The surface this antibody Fv covers is a loop and the neighbouring helices of its target, a winged helix-turn-helix domain-containing protein from Bacillota.

Target sequence: MLKLYGCVVDFGRAEVRKEEKILPLTAMEYRLLKTLAKNAGRIVTMDAVCEALWGDNPFGYENSLNAHIRRVREKIEKNPSTPVSLVTIKGLGYRLIVRK

Starting design: VH: QVQLPESGPRLVKPSETLSLTCSVSGESISTEGSYWTWIRQHPGKGLEWIGNIQSSGKTNYSPSLKTRLTISIDTSKNQFYLRLNSATAADTAVYYCARILLTEDEDGDVTRDETVWGQGTTVTVSS VL: DIVMTQSPLSLPVTPGEPASISCRSSQSLSGEFVPIWLDWYLQKPGQSPQLLIYLASNRASGVPDRFSGSGSGTYFTLKISRVEAEDVGVYYCMQSRRRVATFGQGTKVEIK

Structure prediction before any mutation:
Amino acid sequence: MLKLYGCVVDFGRAEVRKEEKILPLTAMEYRLLKTLAKNAGRIVTMDAVCEALWGDNPFGYENSLNAHIRRVREKIEKNPSTPVSLVTIKGLGYRLIVRK
Amino acid sequence: QVQLPESGPRLVKPSETLSLTCSVSGESISTEGSYWTWIRQHPGKGLEWIGNIQSSGKTNYSPSLKTRLTISIDTSKNQFYLRLNSATAADTAVYYCARILLTEDEDGDVTRDETVWGQGTTVTVSS
Amino acid sequence: DIVMTQSPLSLPVTPGEPASISCRSSQSLSGEFVPIWLDWYLQKPGQSPQLLIYLASNRASGVPDRFSGSGSGTYFTLKISRVEAEDVGVYYCMQSRRRVATFGQGTKVEIK
């Protein structure tokens, strides 16, 4: 169980538990959250996220990553337009901020 | 349907630049998920990957060719290009352009079952 | 570069019988969440190559189900359950796990 500010992520069930709702994660949303959670509180660069999900292959995935970040925020953030858990670090990448 | 005719000089002199054009028809070269690729095949030999470009201009090059290689794109002409400087006889080959289309399924998993190849063009490097 | 080594390089076949081609990579193509970036192509005589299998085991659109791919890590196999005369040509594996894609040297399949 991963505790965030407004929800709990259950990796065992691939679900986000948010107040009265249970929201399923797609396979990619699960992998994205798991990748960030392994480095919770630390900056994970855009390139490091893409390498973890797709490898260092000749095909770039920046647009796909942005779409998946947006979809994850819709499931875990109280207000996706002002995220507090899955934060963009401008020019670098992303950071997942967790509760203890 | 997508077509990718290759064009350019069929004979190149040693030390000169090998230049080819891939003209894309049937879709926009800016189509998301498309990777515009050059591949060559030496006489009687197998396939060799050269490199690719996305509509953003991002490229990846084979290390063996990287120092001589430029791949570029012109979205207004719906074309992408191969330039290989300082040609030698070892660059004699059939050159193919190809479109690799990467999409995602409903789970976000990568798919890649759409690959289109040009018919190929023979380039000879000879004095 | 990841070197791709195919075996056999020449494969004489009898129509109706099974065939198998292997491809070995010099580095693992596997990762925790990373797709297995290994594809199989067929180049029929006088034609441009065509995609048969992508991501180790997925048949491309229009490819008959007698073709199947499998493998992980450094060892991959393409199988044809019953060879047909139209299956002749040169088969290539290709990896794109790293920034540079590379092909195997090819396996020429021909009728005995």

Binder residues are marked HC (heavy chain) or LC (light chain) and numbered sequentially along each chain; unmarked residues are the target's. Every structure and binding verdict here comes from prediction, not measurement. Each variant is made from the incumbent, the best design so far, and compared with it.

## HC V110I

HC V110, in CDR-H3, rests against Y61. Would ordering HC V110I get me a better or a worse binder?

Neither: predicted binding is about the same, so the incumbent stays. The isoleucine meets W54 instead, apparently trading one aromatic neighbour for another, and HC N52 loses its hydrogen bond to the P58 backbone.

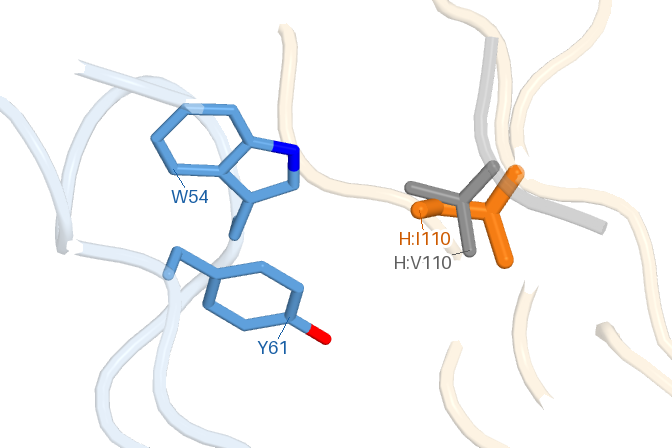
HC V110I, with the old side chain gray, the new one orange, and target residues W54 and Y61 blue. Here and below, any dashes link polar atoms that lie close in one sampled model; some don't hold up in repeat predictions, and the text doesn't count them.

## LC V34I

LC V34, in CDR-L1, lies against W54 and G55. If built, would LC V34I beat the incumbent?

Probably not; it is predicted to fall far short. No reliable pose emerges, though the site may lack room for an extra carbon.

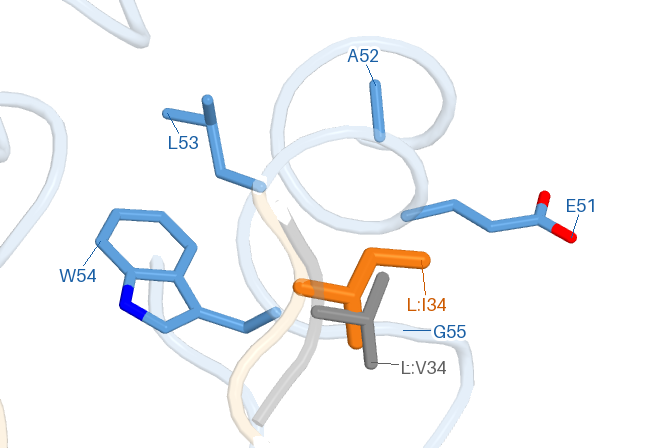
LC V34I beside target residues E51 through G55.

## HC D109G

HC D109, in CDR-H3, forms a salt bridge with R31. Does HC D109G favour or disfavour binding?

It strongly disfavours predicted binding, leaving the pose uncertain. Glycine removes the charge that pairs with R31 and may also loosen the loop.

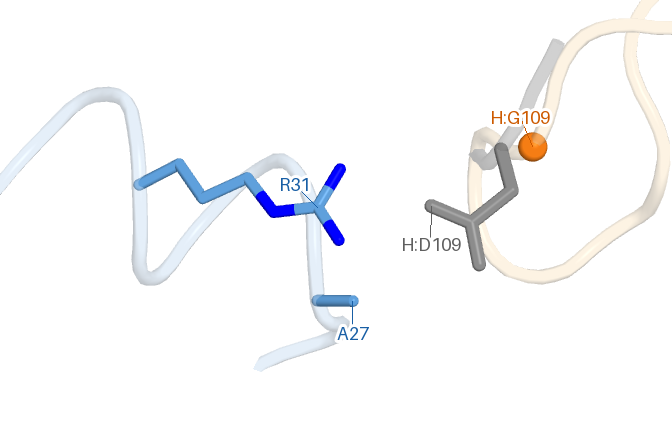
HC D109G with target residues A27 and R31.

## LC R97P

LC R97, in CDR-L3, only grazes G55, D56 and N57. Does LC R97P compromise recognition?

Yes, modelled recognition suffers badly, with no dependable pose. Such faint contacts do not explain the drop; proline may distort the loop's backbone.

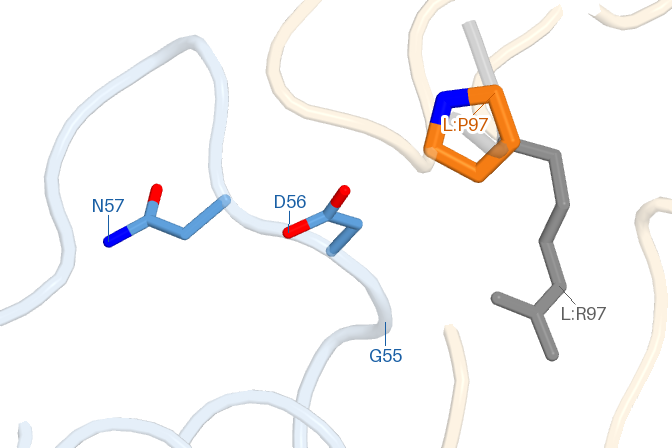
LC R97P near target residues G55, D56 and N57.

## LC F33I

LC F33, in CDR-L1, leans on R31 and K34. If I order LC F33I, should I expect better or worse binding?

Much worse; predicted binding drops, and the binder cannot be placed confidently. A flat ring probably covers these long side chains better than branched isoleucine does.

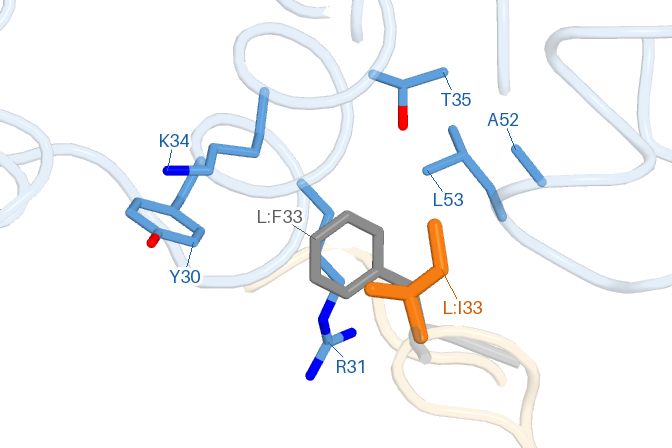
LC F33I laid onto the earlier pose, near target residues R31 and K34.

## LC F33Y

Would LC F33Y, which adds a hydroxyl to that same ring against R31 and K34, outperform the incumbent?

Probably not; computed binding is far weaker and the pose unresolved. Aromaticity alone seems insufficient, perhaps because the hydroxyl is crowded or costly to bury.

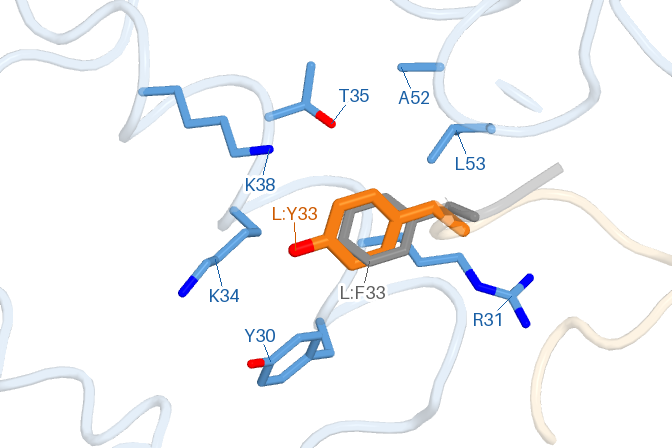
LC F33Y among target residues including R31, K34 and K38.

## HC E104L

HC E104, in CDR-H3, hydrogen-bonds to S64 and H68. Does HC E104L help or hinder binding?

It greatly hinders predicted binding. There is no trustworthy pose to inspect, but leucine's inability to form those side-chain bonds is a likely cause.

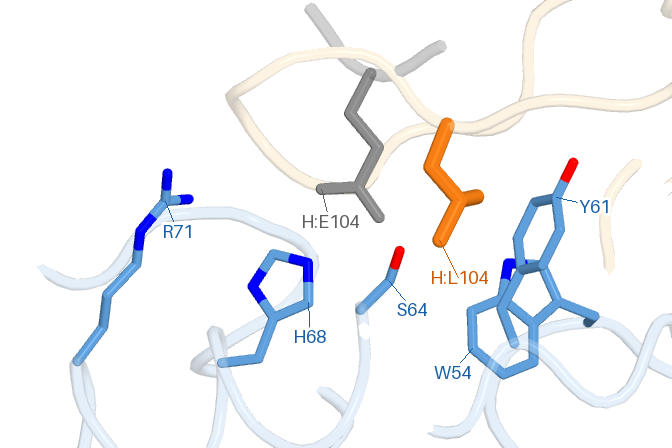
HC E104L with target residues including S64 and H68.

## LC A101P

LC A101, in CDR-L3, has no consistent contact with the target. Does LC A101P compromise recognition?

No, predicted recognition improves, and this variant becomes the incumbent. The proline nestles against P58, while LC S96 and LC R97 gain backbone hydrogen bonds to N57 and D56, respectively. LC S96 leaves P58, and HC V110 and LC W37 leave Y61. Proline plausibly adds nonpolar contact while steadying CDR-L3 against the target's loop.

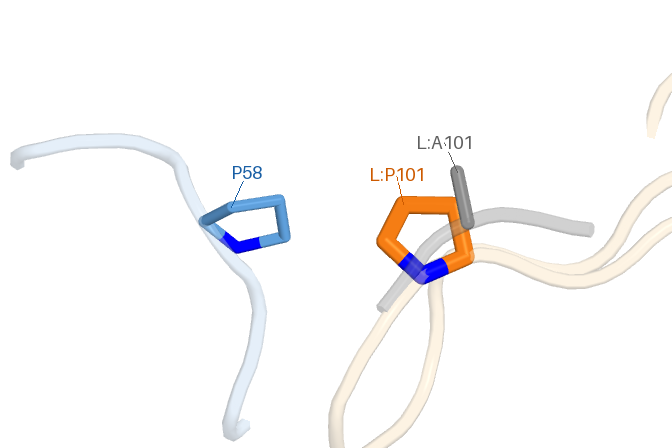
LC A101P beside target residue P58.

## LC R99H

LC R99, in CDR-L3, shares a backbone-to-backbone hydrogen bond with D56. Is LC R99H worth ordering for better binding?

Predicted binding is about the same, so the incumbent stands. Histidine keeps that bond and adds contact with N57 and P58, suggesting that the backbone matters most here.

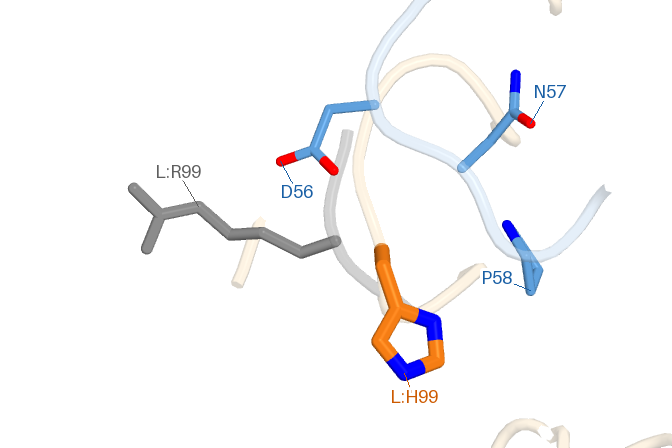
LC R99H with target residues D56, N57 and P58.

## LC W37I

LC W37, in CDR-L1, hydrogen-bonds to the W54 backbone and presses on F59. Once made, would LC W37I surpass the incumbent?

Probably not; it is expected to trail far behind, and no convincing pose appears. Isoleucine lacks both the broad ring and its hydrogen-bond donor, and either loss could matter.

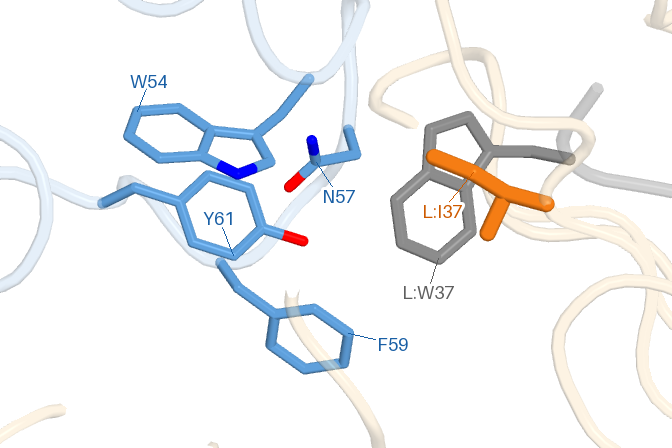
LC W37I with target residues W54, N57, F59 and Y61.

## HC Y35R

HC Y35, in CDR-H1, sits against F59 and hydrogen-bonds to the G60 backbone. Is HC Y35R favourable for binding?

It is predicted to be very unfavourable. Yet arginine still touches F59 and bonds to the F59 and G60 backbones, while LC S96 gains contact with F59 and LC R99 a salt bridge to D56. These contacts leave the drop unexplained; burying a charge may be costly.

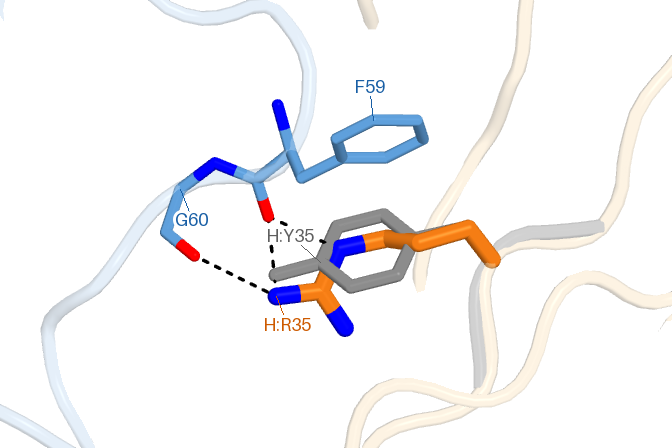
HC Y35R near target residues F59 and G60, with the old binder laid onto the new pose.

## HC E104L with LC A101P

HC E104 still bonds to S64 and H68. With LC A101P present, does HC E104L impair recognition?

Yes, severely, in the prediction. Leucine settles against N63 and S64, and the pose shifts. New contacts form with G60, N63 and R71, but the backbone bond to M28 and the salt bridges to R31 and K38 disappear. The glutamate likely helps keep the binder aligned.

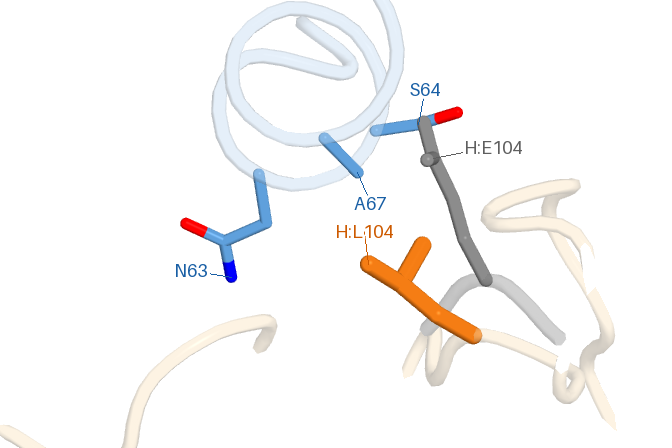
HC E104L near target residues N63, S64 and A67, with the old binder laid onto the new pose.

## LC R97M

The backbone of LC R97 now bonds to that of D56. Should I expect LC R97M to bind better or worse?

Far worse, by computation. The backbone bond moves to N57, and LC R98 loses its salt bridge to E51, although LC W37 gains contact with Y61 and LC S96 with F59. Together with the proline result, this suggests that arginine helps position the loop.

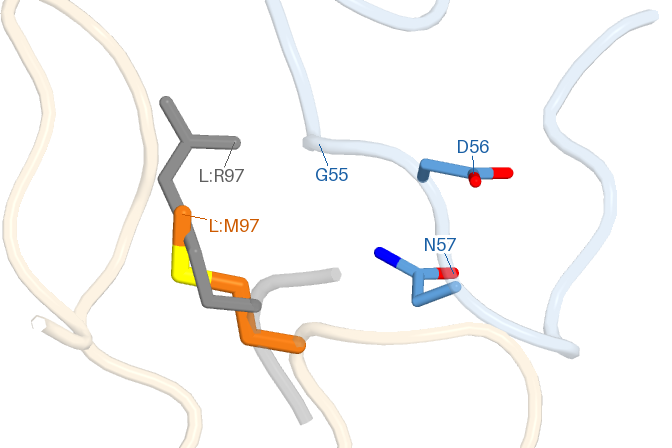
LC R97M beside target residues G55, D56 and N57.

## HC V110I with LC A101P

HC V110 now merely brushes W54. Built on this background, would HC V110I beat the incumbent?

Most likely, yes: predicted binding improves, making this the new incumbent. Isoleucine packs against W54. Unlike before, it gives up neither Y61 contact nor a hydrogen bond elsewhere, which may explain why the same substitution now helps.

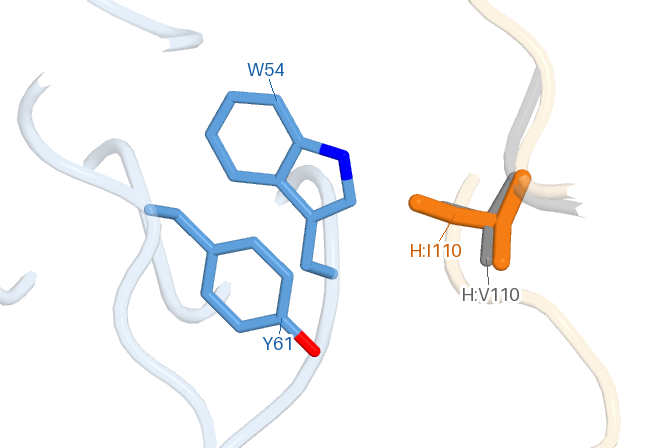
HC V110I with target residues W54 and Y61.

## LC E32F

LC E32, in CDR-L1, makes a salt bridge with K38. Does LC E32F work for or against binding?

Heavily against, according to the prediction, which yields no clear pose. The likely cost is losing the negative charge opposite the lysine.

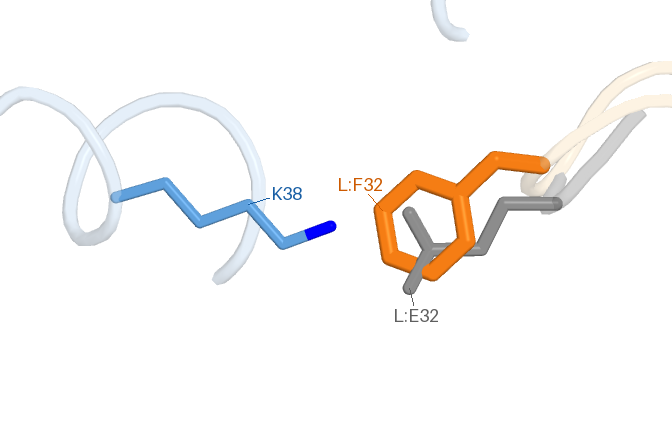
LC E32F laid onto the earlier pose, near target residue K38.

## LC S96R

LC S96, in CDR-L3, has a backbone hydrogen bond to N57. Does LC S96R harm recognition?

Yes, modelled recognition falls sharply. Arginine reaches F59 and HC K58 gains a salt bridge to E62, but HC E104 parts from H68, HC I110 from W54, and LC W37 from F59. The bulky side chain probably crowds the interface.

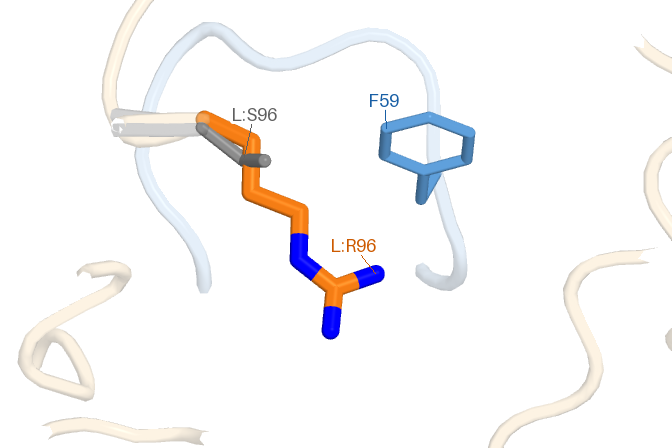
LC S96R beside target residue F59.

## LC E32S

LC E32S puts a small polar residue in place of the glutamate paired with K38. If ordered, would it bind better or worse?

Much worse, the prediction says. Serine finds no stable target contact. Since both bulky and small neutral replacements fare poorly, charge seems to be what counts.

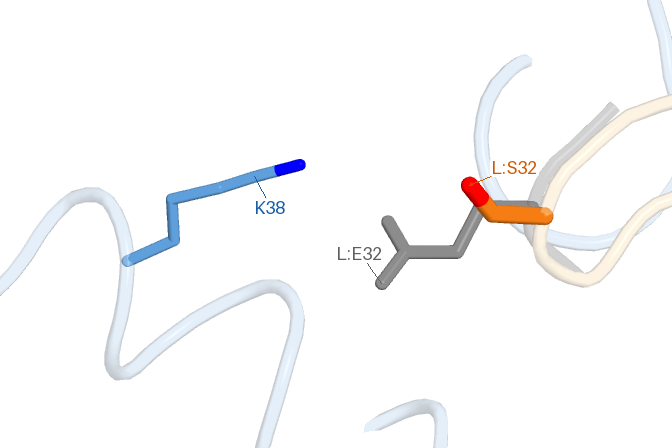
LC E32S with target residue K38.

## Which design comes out best?

The best design carries HC V110I + LC A101P. It has a confidently modelled interface and is predicted to bind far better than the start.

Final design: VH: QVQLPESGPRLVKPSETLSLTCSVSGESISTEGSYWTWIRQHPGKGLEWIGNIQSSGKTNYSPSLKTRLTISIDTSKNQFYLRLNSATAADTAVYYCARILLTEDEDGDITRDETVWGQGTTVTVSS VL: DIVMTQSPLSLPVTPGEPASISCRSSQSLSGEFVPIWLDWYLQKPGQSPQLLIYLASNRASGVPDRFSGSGSGTYFTLKISRVEAEDVGVYYCMQSRRRVPTFGQGTKVEIK

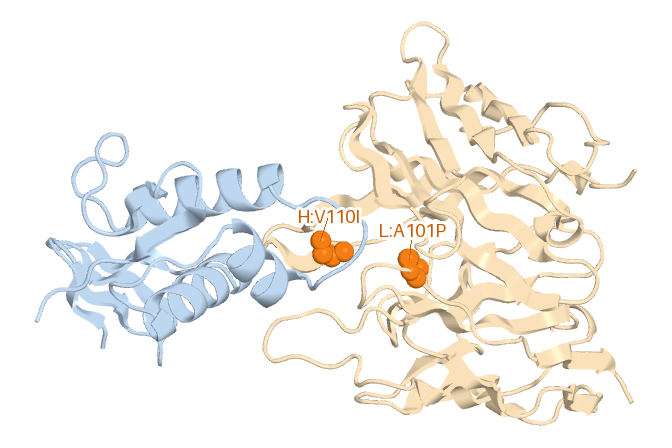
The final complex, target pale blue and binder pale orange, with the substituted side chains as orange spheres.

## What does this target want from a binder?

Around W54, P58 and F59, the predictions favour closely fitted nonpolar side chains: proline at LC 101, isoleucine at HC 110 once that proline is present, and valine at LC 34. LC W37 and HC Y35 add rings that both contact F59 and hydrogen-bond to the target's backbone. CDR-L3 makes backbone bonds along D56 and N57, and does best with small LC S96 and with LC R97 retained, while LC 99 accepts arginine or histidine.

On the helices, the predictions favour acidic partners, HC D109 for R31, LC E32 for K38, and HC E104 for S64 and H68, along with phenylalanine at LC 33. They argue against neutralising those acids, replacing the contacting aromatics, or adding bulk at LC 34 or LC 96.